Side-chain swaps in a nanobody against a carrot Bet v I family protein

The target was the Bet v I/Major latex protein domain-containing protein of carrot (Daucus carota subsp. sativus): MAGSVSCELVINAPASSVWDLIKGLKLAAAIEESFTHLIEKIDAVGDGSVGTELNIKFKPGTVPFSYYKERFTKVDNESMVKENEVFEGGYCDLGFSKYFVRFEIVKKDENSCIAKATTEYELKADADPNLASLVSVDQMMGVLNLAANKVVNGSK

The starting binder was this nanobody: QVQLVETGGGLVQAGGSLRLSCATSGFDLSTAQNGWYRQAPGKERELVASILGKDKIKYADSVKGRFTISRDNAKNTISLEMNSLKPDDTAVYYCNIARVNFFLGPNWGQGTQVTVSS

Structure prediction before any mutation:
């Protein structure tokens, strides 16, 4: 079973400002700082370019896994597209054969943009189909709203 | 709003049995991991048993074969049947709902004390 969910958010900030936050390691730092009820720690290996890996560790009782690792598979400054894929732990242990996220920033005017997020997933043939309910727009909307708040209101 | 209320704790002799129950409201249990954790004095809270989806059940090694978790989605109830209890099982037991949502933190009940005497 394969599926895709997506969402978008209009952000009242220049596209470049939102992209600078999302493209590298600043987003991971913002997530770790802001979602302290969920995130125990995020460890990075790499400089935020393609091949960078994040080890995302969760506080007990928050999510149905203790960690997962993801790898940056695309960081395209010209198109403002970033892609990453979970390759260990988390969704992989639950029965997902694919869990992939793409962010895209589209300029609207000099002071606004559209931030788009898409999750693409695939369940193994013998996986419980109800696991698809773990893939929702809420996670991506949370990340997009965090990015908007950081850029529009500064780093608070 | 998600609410979790544990019942069934108490004092029991070693080798005895208890059944814990967690009444839940405000959430569809089938869309999250549901579980029981416990915390003994001076120790970190640890997973005892959990259910995710149709048949993904986990137990801590220390309780395998003695404890059984079950869920009734229609009644919004999570249960823990505890048999062959040992003094080392003495702890506060917490019901929990875990889901992947950055806006919502974990949901814990108030806890129910289980004391196993020798």
């Amino acid at each position: 079973m394969a599926g895709s969910v997506s969402c978008e958010l209009v952000i009242n900030a220049p596209a470049s400002s939102v992209w600078d936050l999302i493209k590298g390691l600043k987003l991971a730092a913002a997530i770790e700082e802001s979602f302290t009820h969920l995130i125990e720690k995020i460890d990075a290996v790499g400089d935020g370019s393609v091949g960078t890996e994040l080890n995302i560790k969760f506080k007990p009782g928050t999510v149905p896994f203790s960690y997962y690792k993801e790898r940056f598979t695309k960081v395209d400054n010209e198109s403002m597209v970033k892609e990453n894929e979970v390759f260990e732990g988390g969704y992989c242990d639950l029965g997902f054969s694919k869990y992939f996220v793409r962010f895209e920033i589209v300029k609207k005017d000099e002071n606004s943009c559209i931030a788009k997020a898409t999750t693409e997933y695939e369940l193994k043939a013998d996986a419980d189909p109800n696991l698809a309910s773990l893939v929702s727009v809420d996670q991506m909307m949370g990340v997009l709203n965090l990015a908007a708040n950081k850029v529009v209101n500064g780093s608070k | 709003q998600v609410q979790l209320v544990e019942t069934g704790g108490g004092l029991v002799q070693a080798g005895g049995s208890l059944r814990l129950s967690c009444a839940t409201s405000g959430f569809d249990l089938s869309t999250a991991q549901n579980g029981w954790y416990r915390q003994a004095p001076g120790k970190e809270r640890e997973l005892v048993a959990s259910i995710l989806g149709k048949d993904k059940i986990k137990y801590a090694d220390s309780v395998k074969g003695r404890f059984t978790i079950s869920r009734d989605n229609a009644k919004n109830t999570i249960s823990l049947e505890m048999n062959s209890l040992k003094p080392d099982d003495t702890a506060v037991y917490y019901c929990n709902i875990a889901r992947v949502n950055f806006f919502l933190g974990p949901n814990w009940g108030q806890g129910t004390q289980v004391t196993v005497s020798s």

Residues are numbered sequentially along each chain, not by an antibody scheme. However plausible, all structures and binding effects described here were computed, not measured.

The site was largely nonpolar. The target loop from Gly61 to Phe65 met the binder's framework and all three of its binding loops, CDR1 to CDR3. CDR2 also lay against target Leu94 and Leu131, while CDR3 reached across to Phe35, Leu38 and the helix bearing Asp138, Gln139 and Gly142. Each candidate was made from, and compared with, the best design so far, called the reference.

Val100→Thr, in CDR3, increased predicted affinity. Valine had rested against target Val63, Pro64 and Phe65. Threonine kept the latter two, reached Tyr91 and hydrogen-bonded to the backbone of Leu134. It has valine's branched shape with a hydroxyl in place of a methyl, so it probably added a polar bond without spoiling the fit. This candidate became the reference.

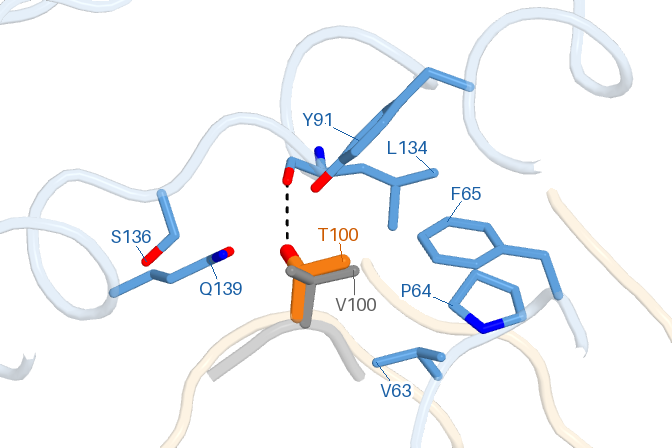
Val100→Thr, with the old side chain gray, the new one orange and target residues, including Pro64, Tyr91 and Leu134, blue. In every panel, a dashed line is a polar contact in that particular model; the discussion ignores those that don't recur across predictions.

With Thr31→Arg, in CDR1, computed binding stayed about level. Both side chains lay against target Ser133, and arginine's extra length and charge found no new partner. The swap was not kept.

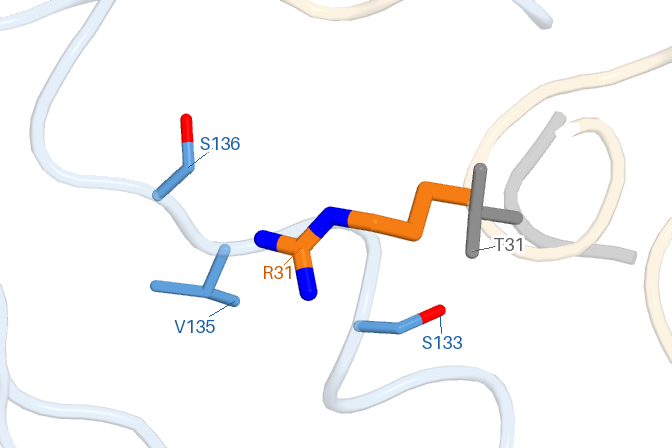
Thr31→Arg beside target Ser133, Val135 and Ser136.

Phe103→Tyr, in CDR3, had a roughly neutral predicted effect. Phenylalanine touched target Asp138 and Gly142, whereas tyrosine touched only Gly142 and made no bond to the target through its hydroxyl. The reference was unchanged.

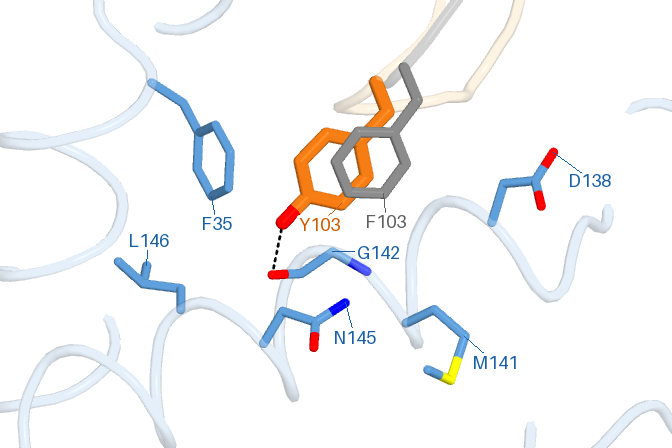
Phe103→Tyr near target Phe35, Asp138 and Gly142.

After Lys56→Thr, in CDR2, computed binding went down sharply. Lysine only grazed target Leu94 and Leu131 in the reference, yet the threonine candidate could not be placed reliably on the target. Such light contacts did not explain so large a loss. Lysine stayed.

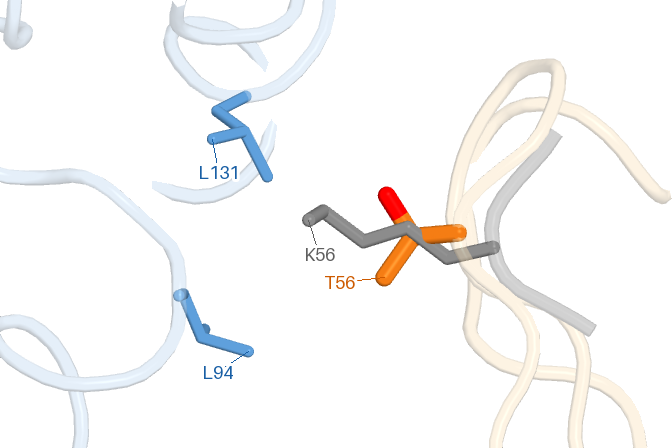
Lys56→Thr with target Leu94 and Leu131.

The candidate with Phe102→Leu, in CDR3, was expected to be a weaker binder. The ring had spanned target Phe35, Leu38 and Gln139, and leucine lost Phe35. Binder Phe103 picked up that contact without making up the difference, suggesting that this greasy patch suited a broad aromatic side chain at 102. Phenylalanine was retained.

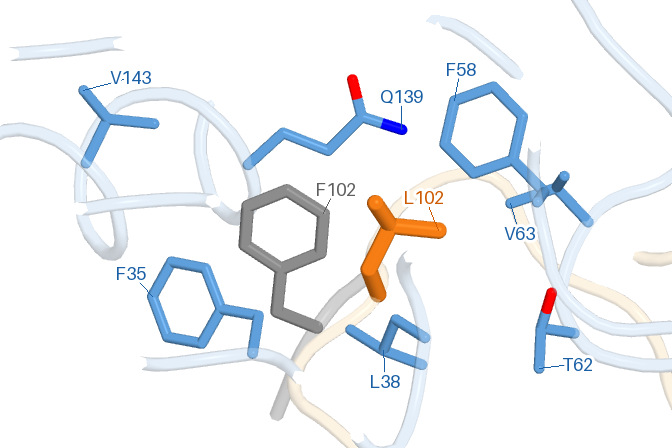
Phe102→Leu among target Phe35, Leu38 and Gln139.

For Thr100→Gln, the predicted effect was strongly negative. Threonine had nestled among target Pro64, Phe65 and Tyr91 while bonding to the Leu134 backbone, but glutamine gave no trustworthy complex and was dropped. Polarity alone was apparently not enough, and a longer, flexible amide may have fitted this mostly nonpolar pocket poorly.

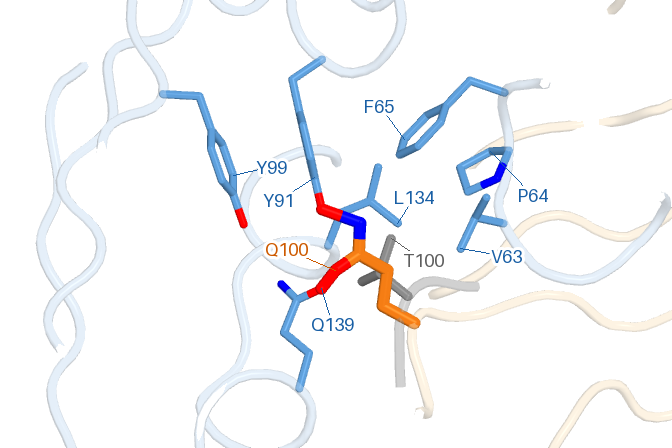
Thr100→Gln with target Pro64, Phe65, Tyr91 and Leu134.

Arg99→Trp, in CDR3, decreased predicted affinity greatly. Arginine's link to the target had been a backbone-to-backbone hydrogen bond with Thr62, and with tryptophan the binding mode became uncertain. The bulky ring may have disturbed the loop, and the swap was discarded.

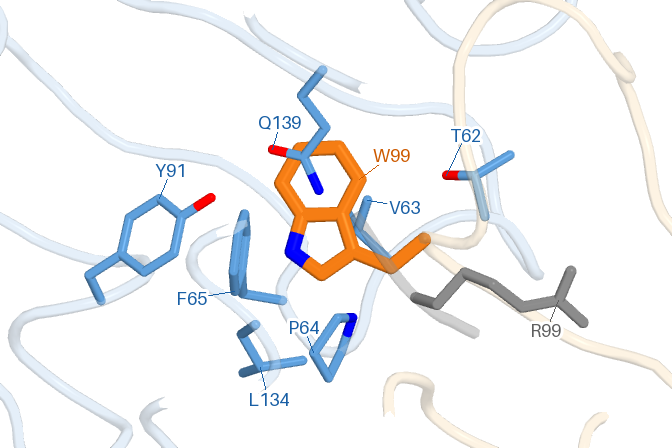
Arg99→Trp near target Thr62, Val63 and Pro64.

Arg99→Ile also sent computed binding far down and left no dependable placement. Isoleucine could in principle make the same backbone bond to target Thr62, so the contacts did not account for the loss. With two very different hydrophobic replacements failing, arginine's charge or flexibility seemed more important than size alone. Arg99 remained.

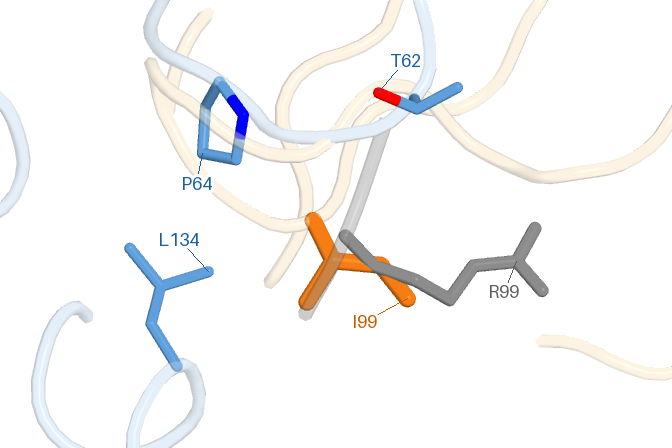
Arg99→Ile, laid onto the reference pose, with target Thr62, Pro64 and Leu134.

The candidate combining Thr31→Arg, Asp55→Ser and Thr100→Ile was expected to be a stronger binder. Arg31 brushed target Leu134 instead of resting on Ser133, and position 55, in CDR2, had no lasting target contact before or after. Ile100 gave up target Phe65 and the bond to Leu134, but packed among Pro64, Tyr91, Leu134 and Val135, and its backbone hydrogen-bonded to Tyr91.

Elsewhere, binder Tyr37 gained contact with target Pro60, binder Asn101 met Gln139, and binder Leu52 traded Leu131 for Pro64. The backbone bonds from binder Lys54 and Arg99 to target Asp128 and Thr62 disappeared. Fuller nonpolar packing by isoleucine was a plausible contributor, but no single swap could take the credit. All three entered the reference.

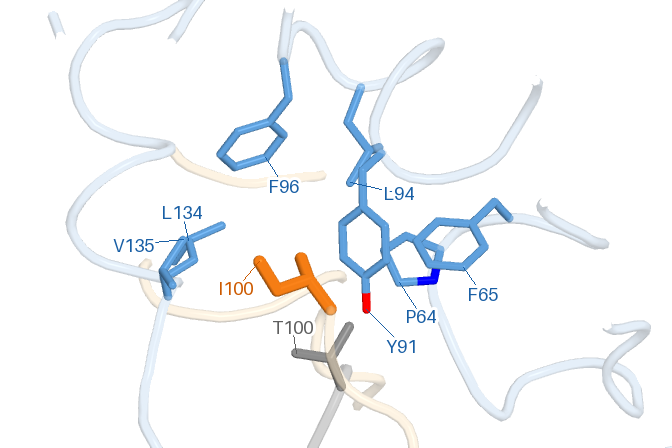
Thr100→Ile among target Pro64, Tyr91, Leu134 and Val135.

Asn101→Lys, in CDR3, had a large negative predicted effect. Asparagine had sat against target Gln139, whereas lysine yielded no convincing arrangement of the two proteins. A long, charged side chain was perhaps hard to accommodate there, and the reference stood.

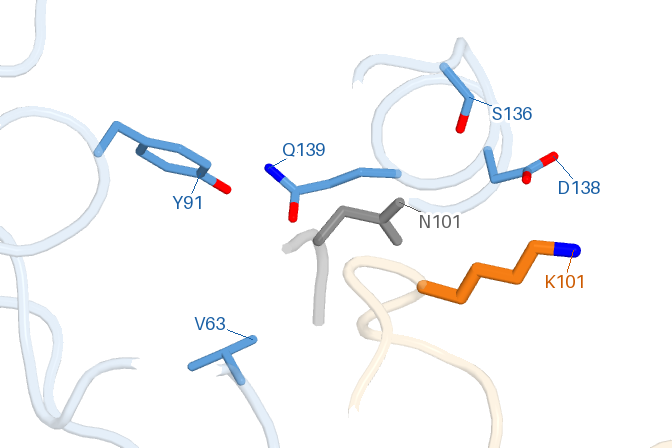
Asn101→Lys, overlaid on the reference pose, near target Tyr91, Asp138 and Gln139.

When Phe103→Tyr was tried on the updated reference, computed binding went up. Phenylalanine had lain against target Phe35, Gln139 and Gly142, while tyrosine only skimmed Leu38 and Asp138. The gains appeared at other binder residues: Arg99 formed a salt bridge with target Asp138, Asn101 hydrogen-bonded to target Tyr91 in place of touching Gln139, and Leu52 reached target Leu134. Binder Tyr37 lost its hold on Pro60 and Gly61. The benefit therefore seemed indirect and dependent on the surrounding sequence, since the same swap had been neutral earlier. Tyr103 was carried forward.

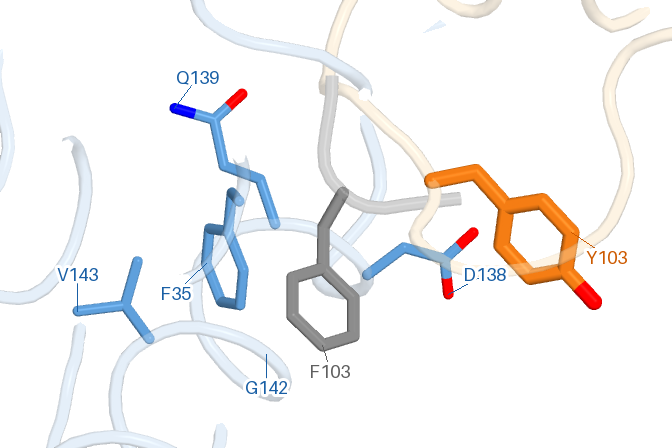
Phe103→Tyr beside target Phe35, Asp138, Gln139 and Gly142.

With Asn101→Trp, predicted affinity decreased steeply. By now asparagine was hydrogen-bonding to target Tyr91, Tyr99 and the backbone of Ser136. Its small amide can both donate and accept such bonds, a role that a large indole presumably could not fill. No reliable complex emerged, and the swap was rejected.

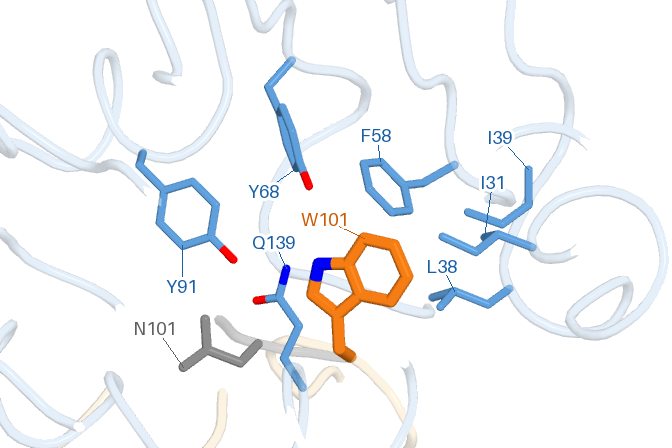
Asn101→Trp with target Leu38, Phe58, Tyr91 and Gln139.

Asn101→Lys, repeated in this background, again gave a candidate expected to be a much weaker binder. Its position on the target was unresolved. Lysine's side chain is longer and cannot accept hydrogen bonds, so it probably could not reproduce the network with target Tyr91, Tyr99 and Ser136. Asparagine stayed.

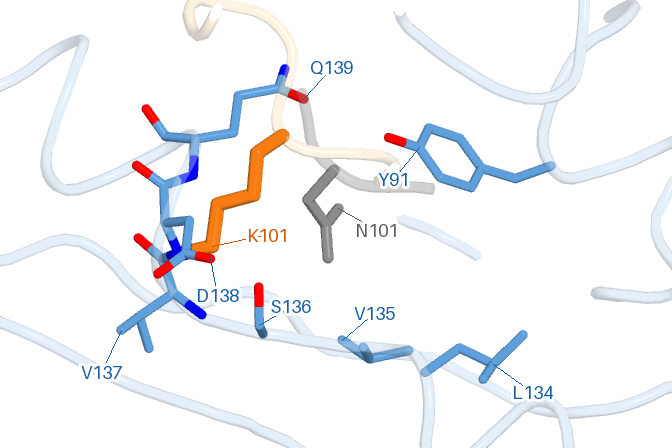
Asn101→Lys, placed on the reference pose, near target Tyr91, Ser136 and Asp138.

Together, Arg31→Ile, Ile100→Pro and Leu104→Gly had a strongly negative predicted effect. Arg31 had hydrogen-bonded to the backbone of target Ser133, but isoleucine barely reached Ser133 and Leu134. Ile100 had filled the pocket of target Pro64, Tyr91, Leu94, Phe96, Leu134 and Val135. Proline, which restricts the backbone and lacks an amide hydrogen, touched only Gln139 and lost the bond to Tyr91. In CDR3, Leu104 had leaned on target Phe35 and bonded through its backbone to His37, while glycine held neither.

The binder shifted as well. Its Arg99 exchanged the salt bridge for the old bond to target Thr62, and its Asn101 let go of both target tyrosines. Any of the three swaps could have contributed, and none was kept.

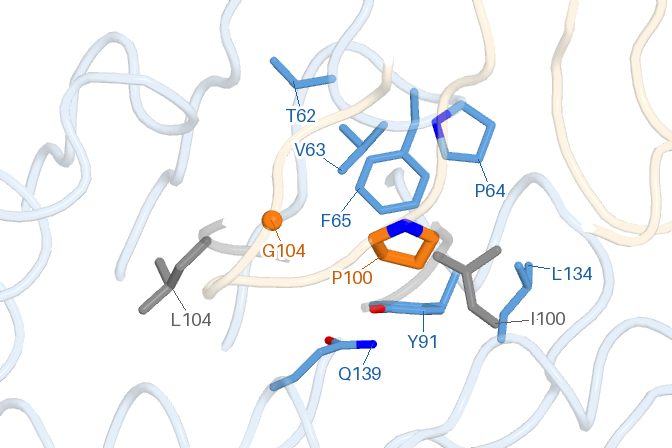
Ile100→Pro and Leu104→Gly with target Pro64, Tyr91, Leu134 and Gln139.

Pro106→Ala, in CDR3, increased predicted affinity. Neither residue was in steady contact with the target, but nearby binder Leu104 gained packing against target Gly142. Removing proline's rigid ring may have let the loop settle more closely. This candidate became the reference.

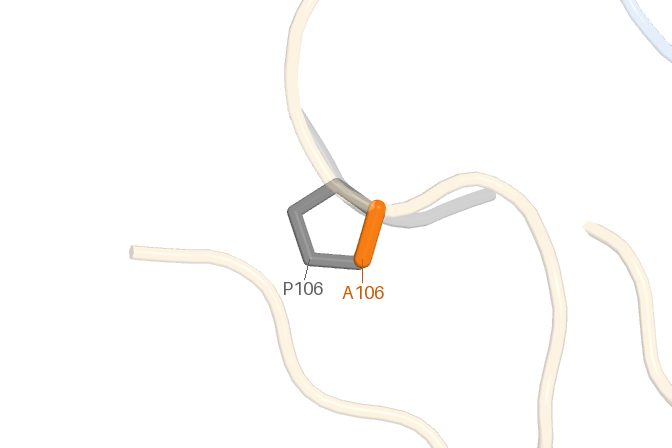
Pro106→Ala, with no target residue close enough to be drawn.

The best design overall carried Thr31→Arg, Asp55→Ser, Val100→Ile, Phe103→Tyr and Pro106→Ala. Its interface was modelled with confidence, and it was expected to be a far stronger binder than the start. Its sequence was: QVQLVETGGGLVQAGGSLRLSCATSGFDLSRAQNGWYRQAPGKERELVASILGKSKIKYADSVKGRFTISRDNAKNTISLEMNSLKPDDTAVYYCNIARINFYLGANWGQGTQVTVSS

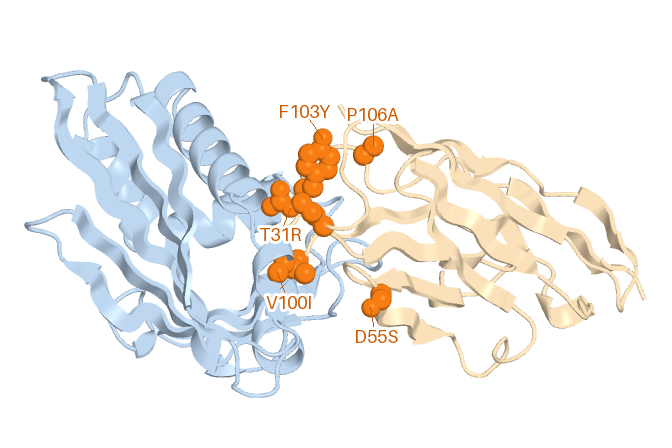
The whole final complex, with the target pale blue, the binder pale orange and side chains that differ from the start as orange spheres.

Against this target, the predictions favored an interface carried by CDR3. Binder position 100 suited a side chain branched close to the backbone, with isoleucine finally occupying the nonpolar pocket around target Pro64, Tyr91 and Leu134. Position 101 called for a small hydrogen-bonding amide, 102 for an aromatic ring against target Phe35 and Leu38, and 99 for arginine, which ended up paired with target Asp138. Binder Leu104 added nonpolar packing, while Gln33, Leu52, Asn96, Ala98 and Trp108 held the target loop from Gly61 to Pro64. Alanine was preferred to proline at 106, and tyrosine helped at 103 only after other swaps were in place.

The predictions disfavored glutamine at 100, long or bulky residues at 101, leucine at 102, hydrophobic replacements for Arg99, and the combination of Ile31, Pro100 and Gly104. They also argued against replacing binder Lys56 with threonine, however little that lysine appeared to touch the target.